A minibinder against a Desulfobacteraceae thioesterase

An arginine, long and positively charged, stands on a loop at the edge of a group of strands in this thioesterase from a Desulfobacteraceae bacterium. A helical minibinder of 79 residues is modelled against that loop and those strands. All structures are computed, and changes in binding reflect a model's scoring of each interface, not measurements.

Target: MLKEMSAKEPFTRLLDIKTLEVKAGYARVQAKIVKDMLNIHSITHGGALFGLVDEAFELASNSHGRVALALNMNITFFASTGEGDVLTAEAKEVFRSNRTATYQIDVTKGEENLIAKCQALVYRKRQPLPGLEEGDKT

Starting binder: QTWAEAMLEYLLAGGDDDDEYAAFADERGVELDEDQRHFGKDVKHLVDMNPQLSEQQLARVLDEEELEIYRQVKAKRQQ

Predicted starting complex, target first:
Amino acid sequence: MLKEMSAKEPFTRLLDIKTLEVKAGYARVQAKIVKDMLNIHSITHGGALFGLVDEAFELASNSHGRVALALNMNITFFASTGEGDVLTAEAKEVFRSNRTATYQIDVTKGEENLIAKCQALVYRKRQPLPGLEEGDKT
Amino acid sequence: QTWAEAMLEYLLAGGDDDDEYAAFADERGVELDEDQRHFGKDVKHLVDMNPQLSEQQLARVLDEEELEIYRQVKAKRQQ
């Protein structure tokens, strides 16, 4: 369900983001950097990196079936990337409670080349996602 | 005593466990719903993990009792 919703999202299609895995509290997505994603210095635009991060985060934070509202996201950039690079964003749940959760999102090139990290805080609403119930109702 | 008054008393005394809070509330005749039972972890998370949050942001998702608990816990952590 979430993977299908992501595939229909116009922004995901604009960046040609592929969903590799989604499960409870976790998501992994991938995109290839193309010319339209470069900044004025011909390296990957920070906005494109953040778009990839946001998609992984969106999938992971909504994976429990409740609407997740982002309250704060902080991104740190460690390395530049460019056209032709294949980047993977991996979102992991660091903490989850009844109303709040924190996610760590890492962007890598290849297996171990760290490009960026993002920490994100969400508020977890009682409202279920359309077509995805938080556990079956009794 | 309300659930919020009990929660604040518990947290300001140094309490940090939702099951312990539930017992604390039960001893005082206070009934809890699931949000109330677990709010101690949520408010601690908000205060500890996100020091740059504003009350304006939180007022959109916390009710008035919850926001007051947040204010008092944050104020104590800054002492």

The arginine is target R99, in the loop from S97 to R99. Mutations are always in the binder, and each design is compared with the parent, the best design up to that point.

1. K41V and N50I replace a lysine lying against target F95 and an asparagine lying against target L121. The design is far inferior by the score. No reliable pose emerges, so it is unclear which of these branched, nonpolar side chains is poorly tolerated.

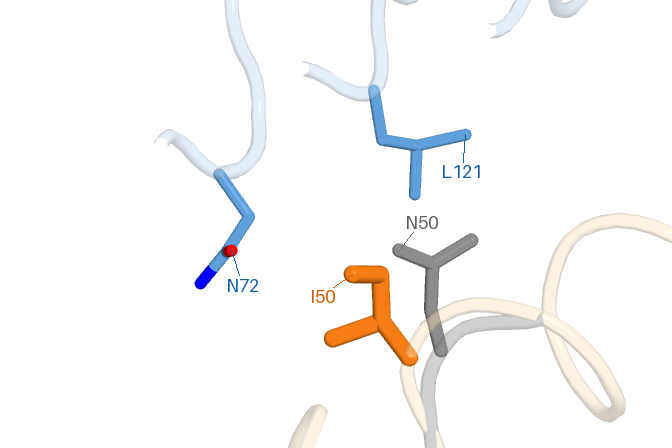
N50I beside target N72 and L121, with the old side chain gray, the new one orange and target residues blue. The close-ups each come from a single predicted structure, whose polar contacts are dashed; some don't hold up in repeat predictions, and the text doesn't count them.

2. E34F changes a glutamate that only grazes target N98, and D42Q changes an aspartate hydrogen-bonded to target S97, T100 and the backbone of R99 and T100. Binding is predicted to weaken greatly. The model cannot place the binder with confidence. Longer, neutral glutamine may fail to reproduce the aspartate's bonds, though F34 could also contribute.

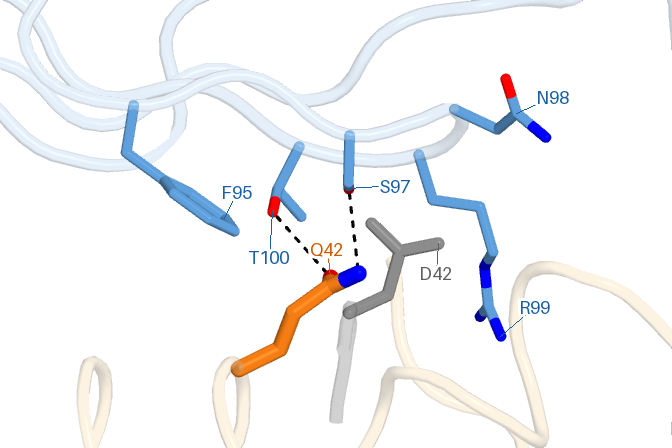
D42Q with target F95 and S97 through T100.

3. Q57T shortens a glutamine in helix 4 that hydrogen-bonds to the backbone of target L71. The mutation is predicted to improve binding and is carried forward. T57 packs against L71, suggesting that a compact side chain with a methyl group suits this nonpolar spot.

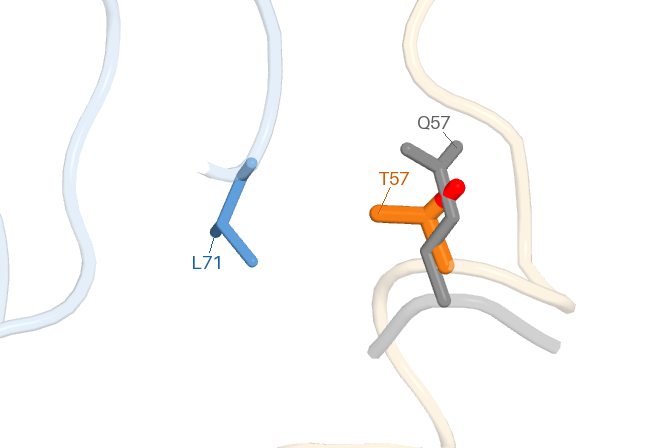
Q57T beside target L71.

4. K41M replaces a lysine now resting on target S97, and L62F enlarges a leucine that just reaches target R99. The design is superior by the score and becomes the parent. M41 makes little contact, while F62 packs on R99, as aromatic rings often do on arginine. Binder M49 also gains contacts with target V94, F95 and Q119, though T57 loses its packing on L71. The ring is a plausible source of the gain, but is not tested alone.

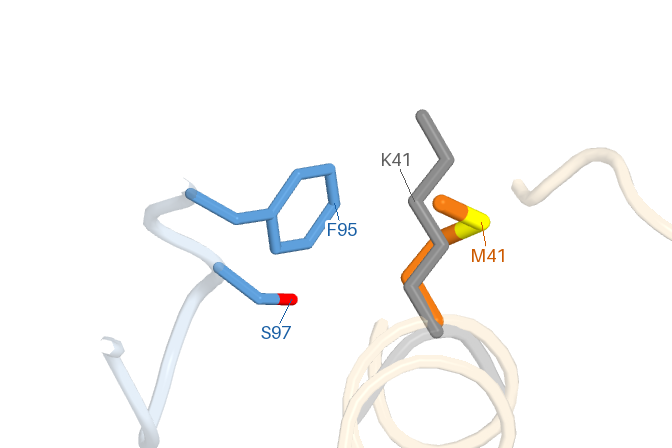
K41M near target F95 and S97.

5. F62L and E66L alter two partners of target R99, the ring against it and a glutamate that forms a salt bridge with it. They are predicted to impair binding severely. L62 scarcely reaches the arginine, L66 has no lasting contact, and binder D35 loses its bond to target N98. Giving up both packing and charge pairing at R99 probably explains the drop.

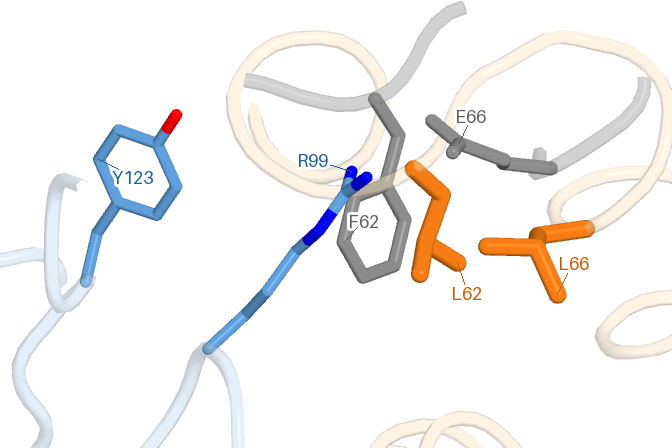
F62L and E66L with target R99 and Y123.

6. H45W replaces a histidine that lies on target F95 and A101 and hydrogen-bonds to T100 and T102. N50M replaces an asparagine that now also bonds to T102. By the score, the design is much inferior, and it has no dependable pose. Larger, more hydrophobic residues may be unable to satisfy the two threonines.

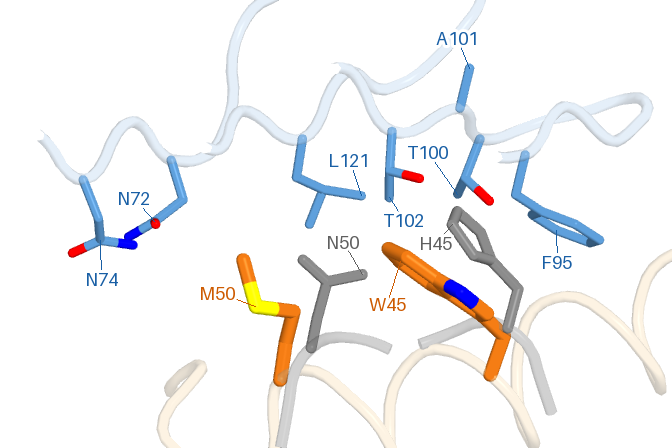
H45W and N50M among target N72, F95, T100, T102 and L121.

7. N50K and E66Y change the asparagine bonded to target T102 and the glutamate paired with target R99. The pair is predicted to weaken binding sharply. K50 still touches T102 but bonds to target Q119 instead, while binder M49 loses its own bond to Q119. Y66 finds no steady partner. Binder D35 picks up a salt bridge to R99, apparently too little compensation.

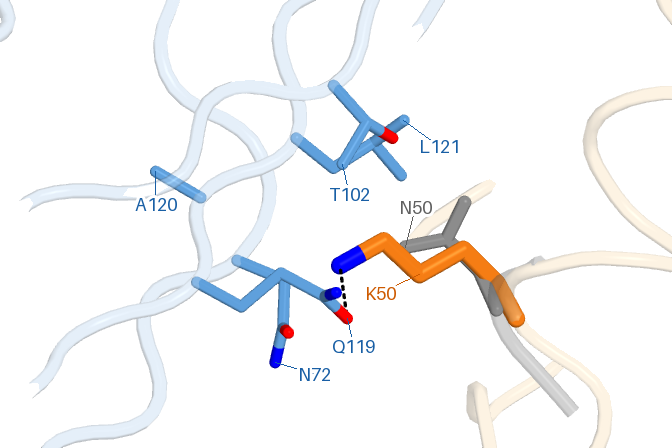
N50K with target N72, T102, Q119 and L121.

8. D42H and H45Q replace the two helix 3 residues that hydrogen-bond to target T100 and its neighbors. Predicted binding is greatly impaired, and no convincing pose remains. Both replacements can form hydrogen bonds, so the site probably demands a particular geometry or charge as well as polarity.

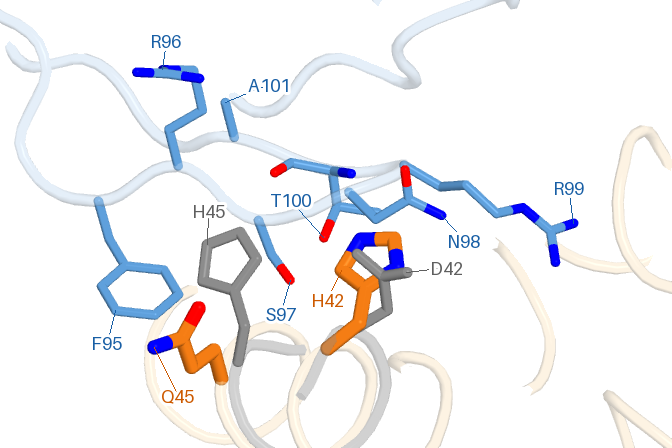
D42H and H45Q near target F95 through A101, with the variant laid onto the parent's pose.

9. L46F enlarges a leucine packed on target T100 and L121. This design is far inferior by the score. F46 keeps both contacts and adds target L71, but binder D42 and H45 lose their hydrogen bonds to T100. The ring probably wedges helix 3 out of position, trading well-placed polar bonds for extra nonpolar contact.

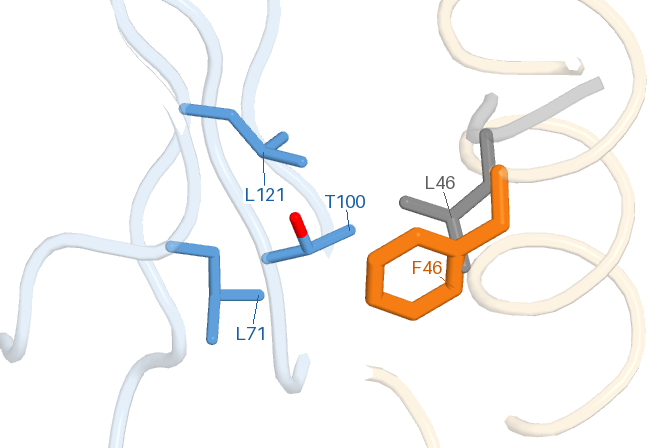
L46F against target L71, T100 and L121.

10. D42E lengthens the aspartate bonded along target S97 to T100, and F62M replaces the ring on target R99. Binding is predicted to weaken. E42 retains bonds to S97 and the N98 backbone, but both it and binder H45 let go of T100. M62 lies on target Y123 instead of R99. The acid may be one carbon too long, although the missing ring could matter as well.

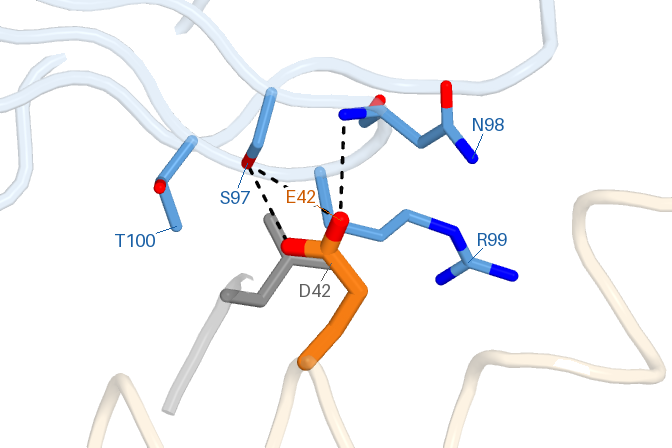
D42E beside target S97, N98, R99 and T100.

11. L53F changes a loop leucine resting on target N72 and L121. The mutation is predicted to impair binding. F53 touches the same two residues, so the contacts do not explain the decline.

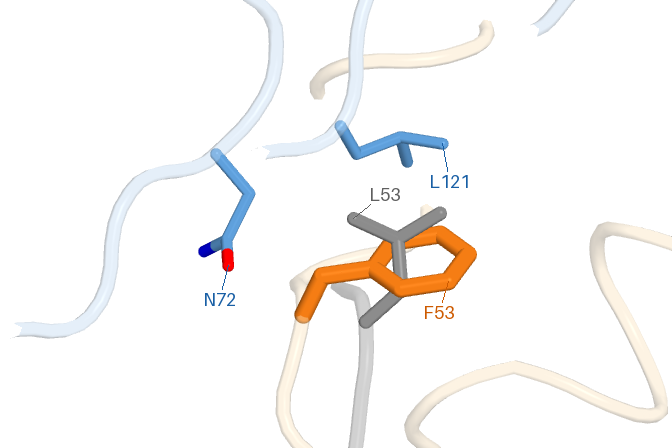
L53F with target N72 and L121.

12. H38R replaces a histidine packed on target N98, and M41K restores lysine where methionine only brushes target F95 and S97. The design is predicted to strengthen binding, and both mutations are retained. R38 keeps the packing and adds a hydrogen bond to N98, although binder D42 loses its bond to the N98 backbone. K41 remains peripheral. Arginine's reach and hydrogen-bond donors are the likelier cause, but the mutations are not separated.

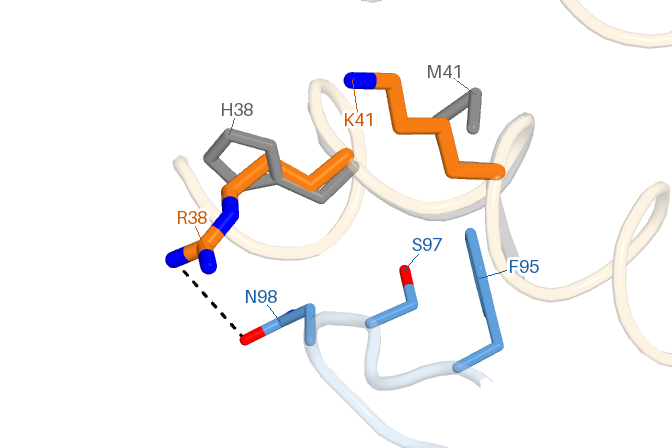
H38R and M41K near target F95, S97 and N98.

13. V61M changes a valine that packs on target Y123 and bonds through its backbone to target R99, while F62L removes the adjacent ring from R99. The result is much inferior by the score, with no trustworthy pose. Disturbing two neighboring contacts with the arginine may loosen this end of the interface.

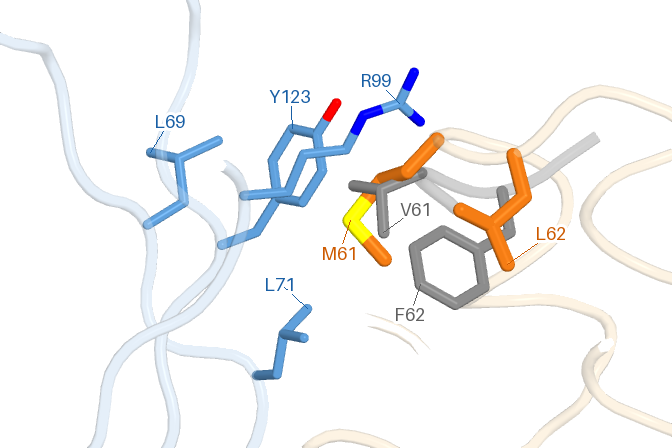
V61M and F62L with target L69, L71, R99 and Y123.

14. R38E reverses the charge of the residue bonded to target N98, and R60H replaces an arginine lying on target L69. Together they are predicted to weaken binding substantially. E38 touches target S97 and bonds to the N98 backbone, and H60 moves to target L71. Binder F39 and D42 both lose contacts with R99, suggesting a poorer fit around the loop.

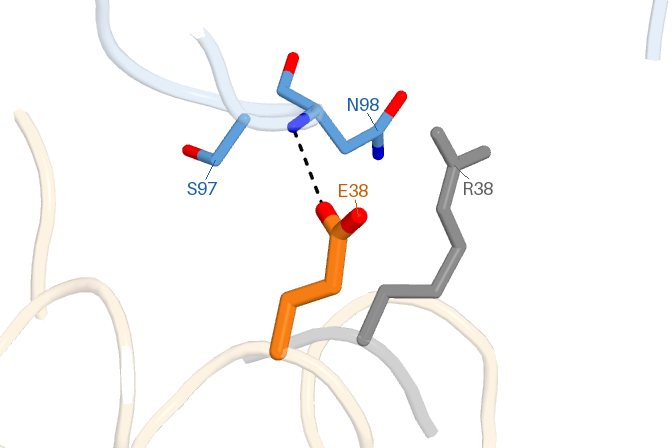
R38E beside target S97 and N98.

15. F39E puts an acid in place of a phenylalanine packed on target R99. Binding is predicted to be heavily impaired, and the pose becomes uncertain. Although glutamate could in principle pair with arginine, this position seems to need a nonpolar surface, perhaps also to support the binder's own fold.

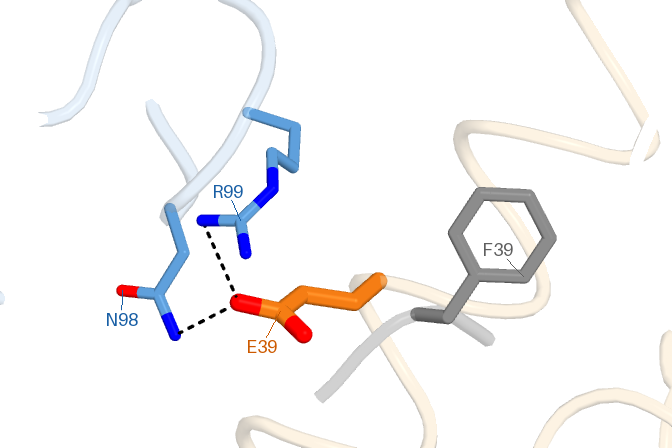
F39E near target N98 and R99.

16. D35E lengthens an aspartate that bonds to target N98 and pairs with target R126, and D42E again lengthens the aspartate at the loop. The design scores as far inferior. E35 has no stable contact. E42 bonds to the side chains of target S97 and T100 but misses the loop's backbone, and binder R38 and F39 come away from N98 and R99. Both charges are preserved, so side-chain length is the likely problem.

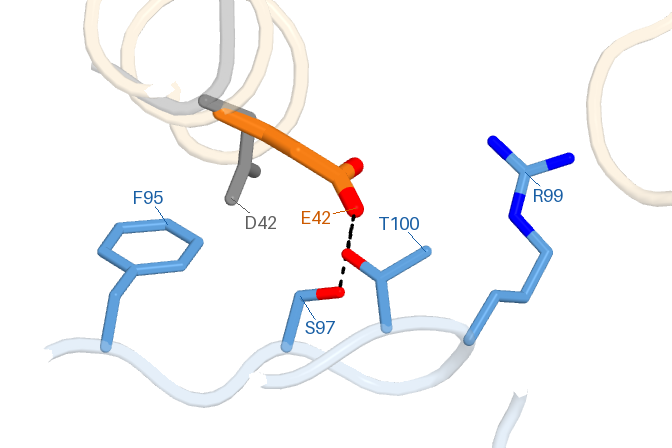
D42E with target F95, S97, R99 and T100, with the parent binder laid onto the new pose.

17. V61Y enlarges the valine on target Y123, and E66D shortens the glutamate paired with target R99. They are predicted to weaken binding greatly, leaving no credible pose. Tyrosine may crowd the site, or aspartate may fall short of the arginine.

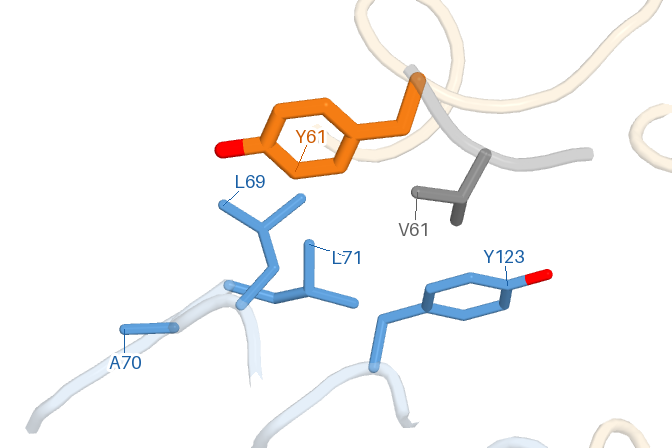
V61Y near target L69, A70, L71 and Y123, with the variant laid onto the parent's pose.

Design 12 is the best overall. It carries H38R, Q57T and L62F, has a confidently modelled interface, and is far superior to the start by the score.

Final binder: QTWAEAMLEYLLAGGDDDDEYAAFADERGVELDEDQRRFGKDVKHLVDMNPQLSEQTLARVFDEEELEIYRQVKAKRQQ

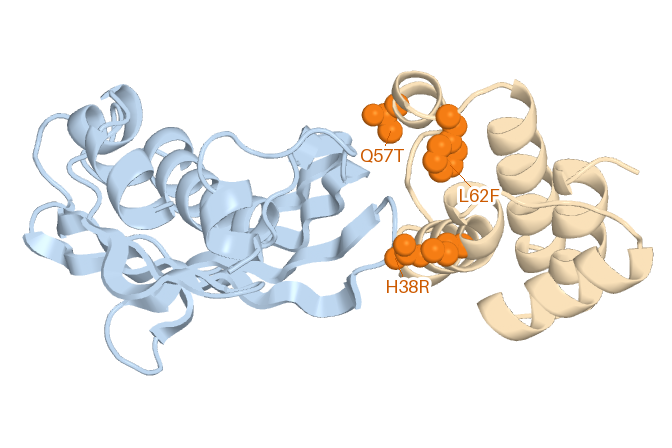
The final complex, with the target pale blue, the binder pale orange and side chains that differ from the start as orange spheres.

The predictions favor a binder that surrounds target R99 with aromatic rings at positions 39 and 62, a glutamate at 66 and the backbone of a small residue such as V61. For the rest of that loop, they favor a short acid at 42 to bond with S97, T100 and the backbone, an aspartate at 35 for N98 and R126, and an arginine at 38 for N98. Many of these preferences rest on paired mutations and remain tentative individually.

On the strands, the favored arrangement has binder H45 and N50 bonding to the target's threonines, M49 covering V94 and F95, and leucines at 46 and 53 against L121. Threonine is preferred to glutamine at 57, near L71. The predictions argue against aromatic bulk at 46 or 53, an acid at 39, longer acids at 35 and 42, and added contacts that cost the hydrogen bonds to target T100.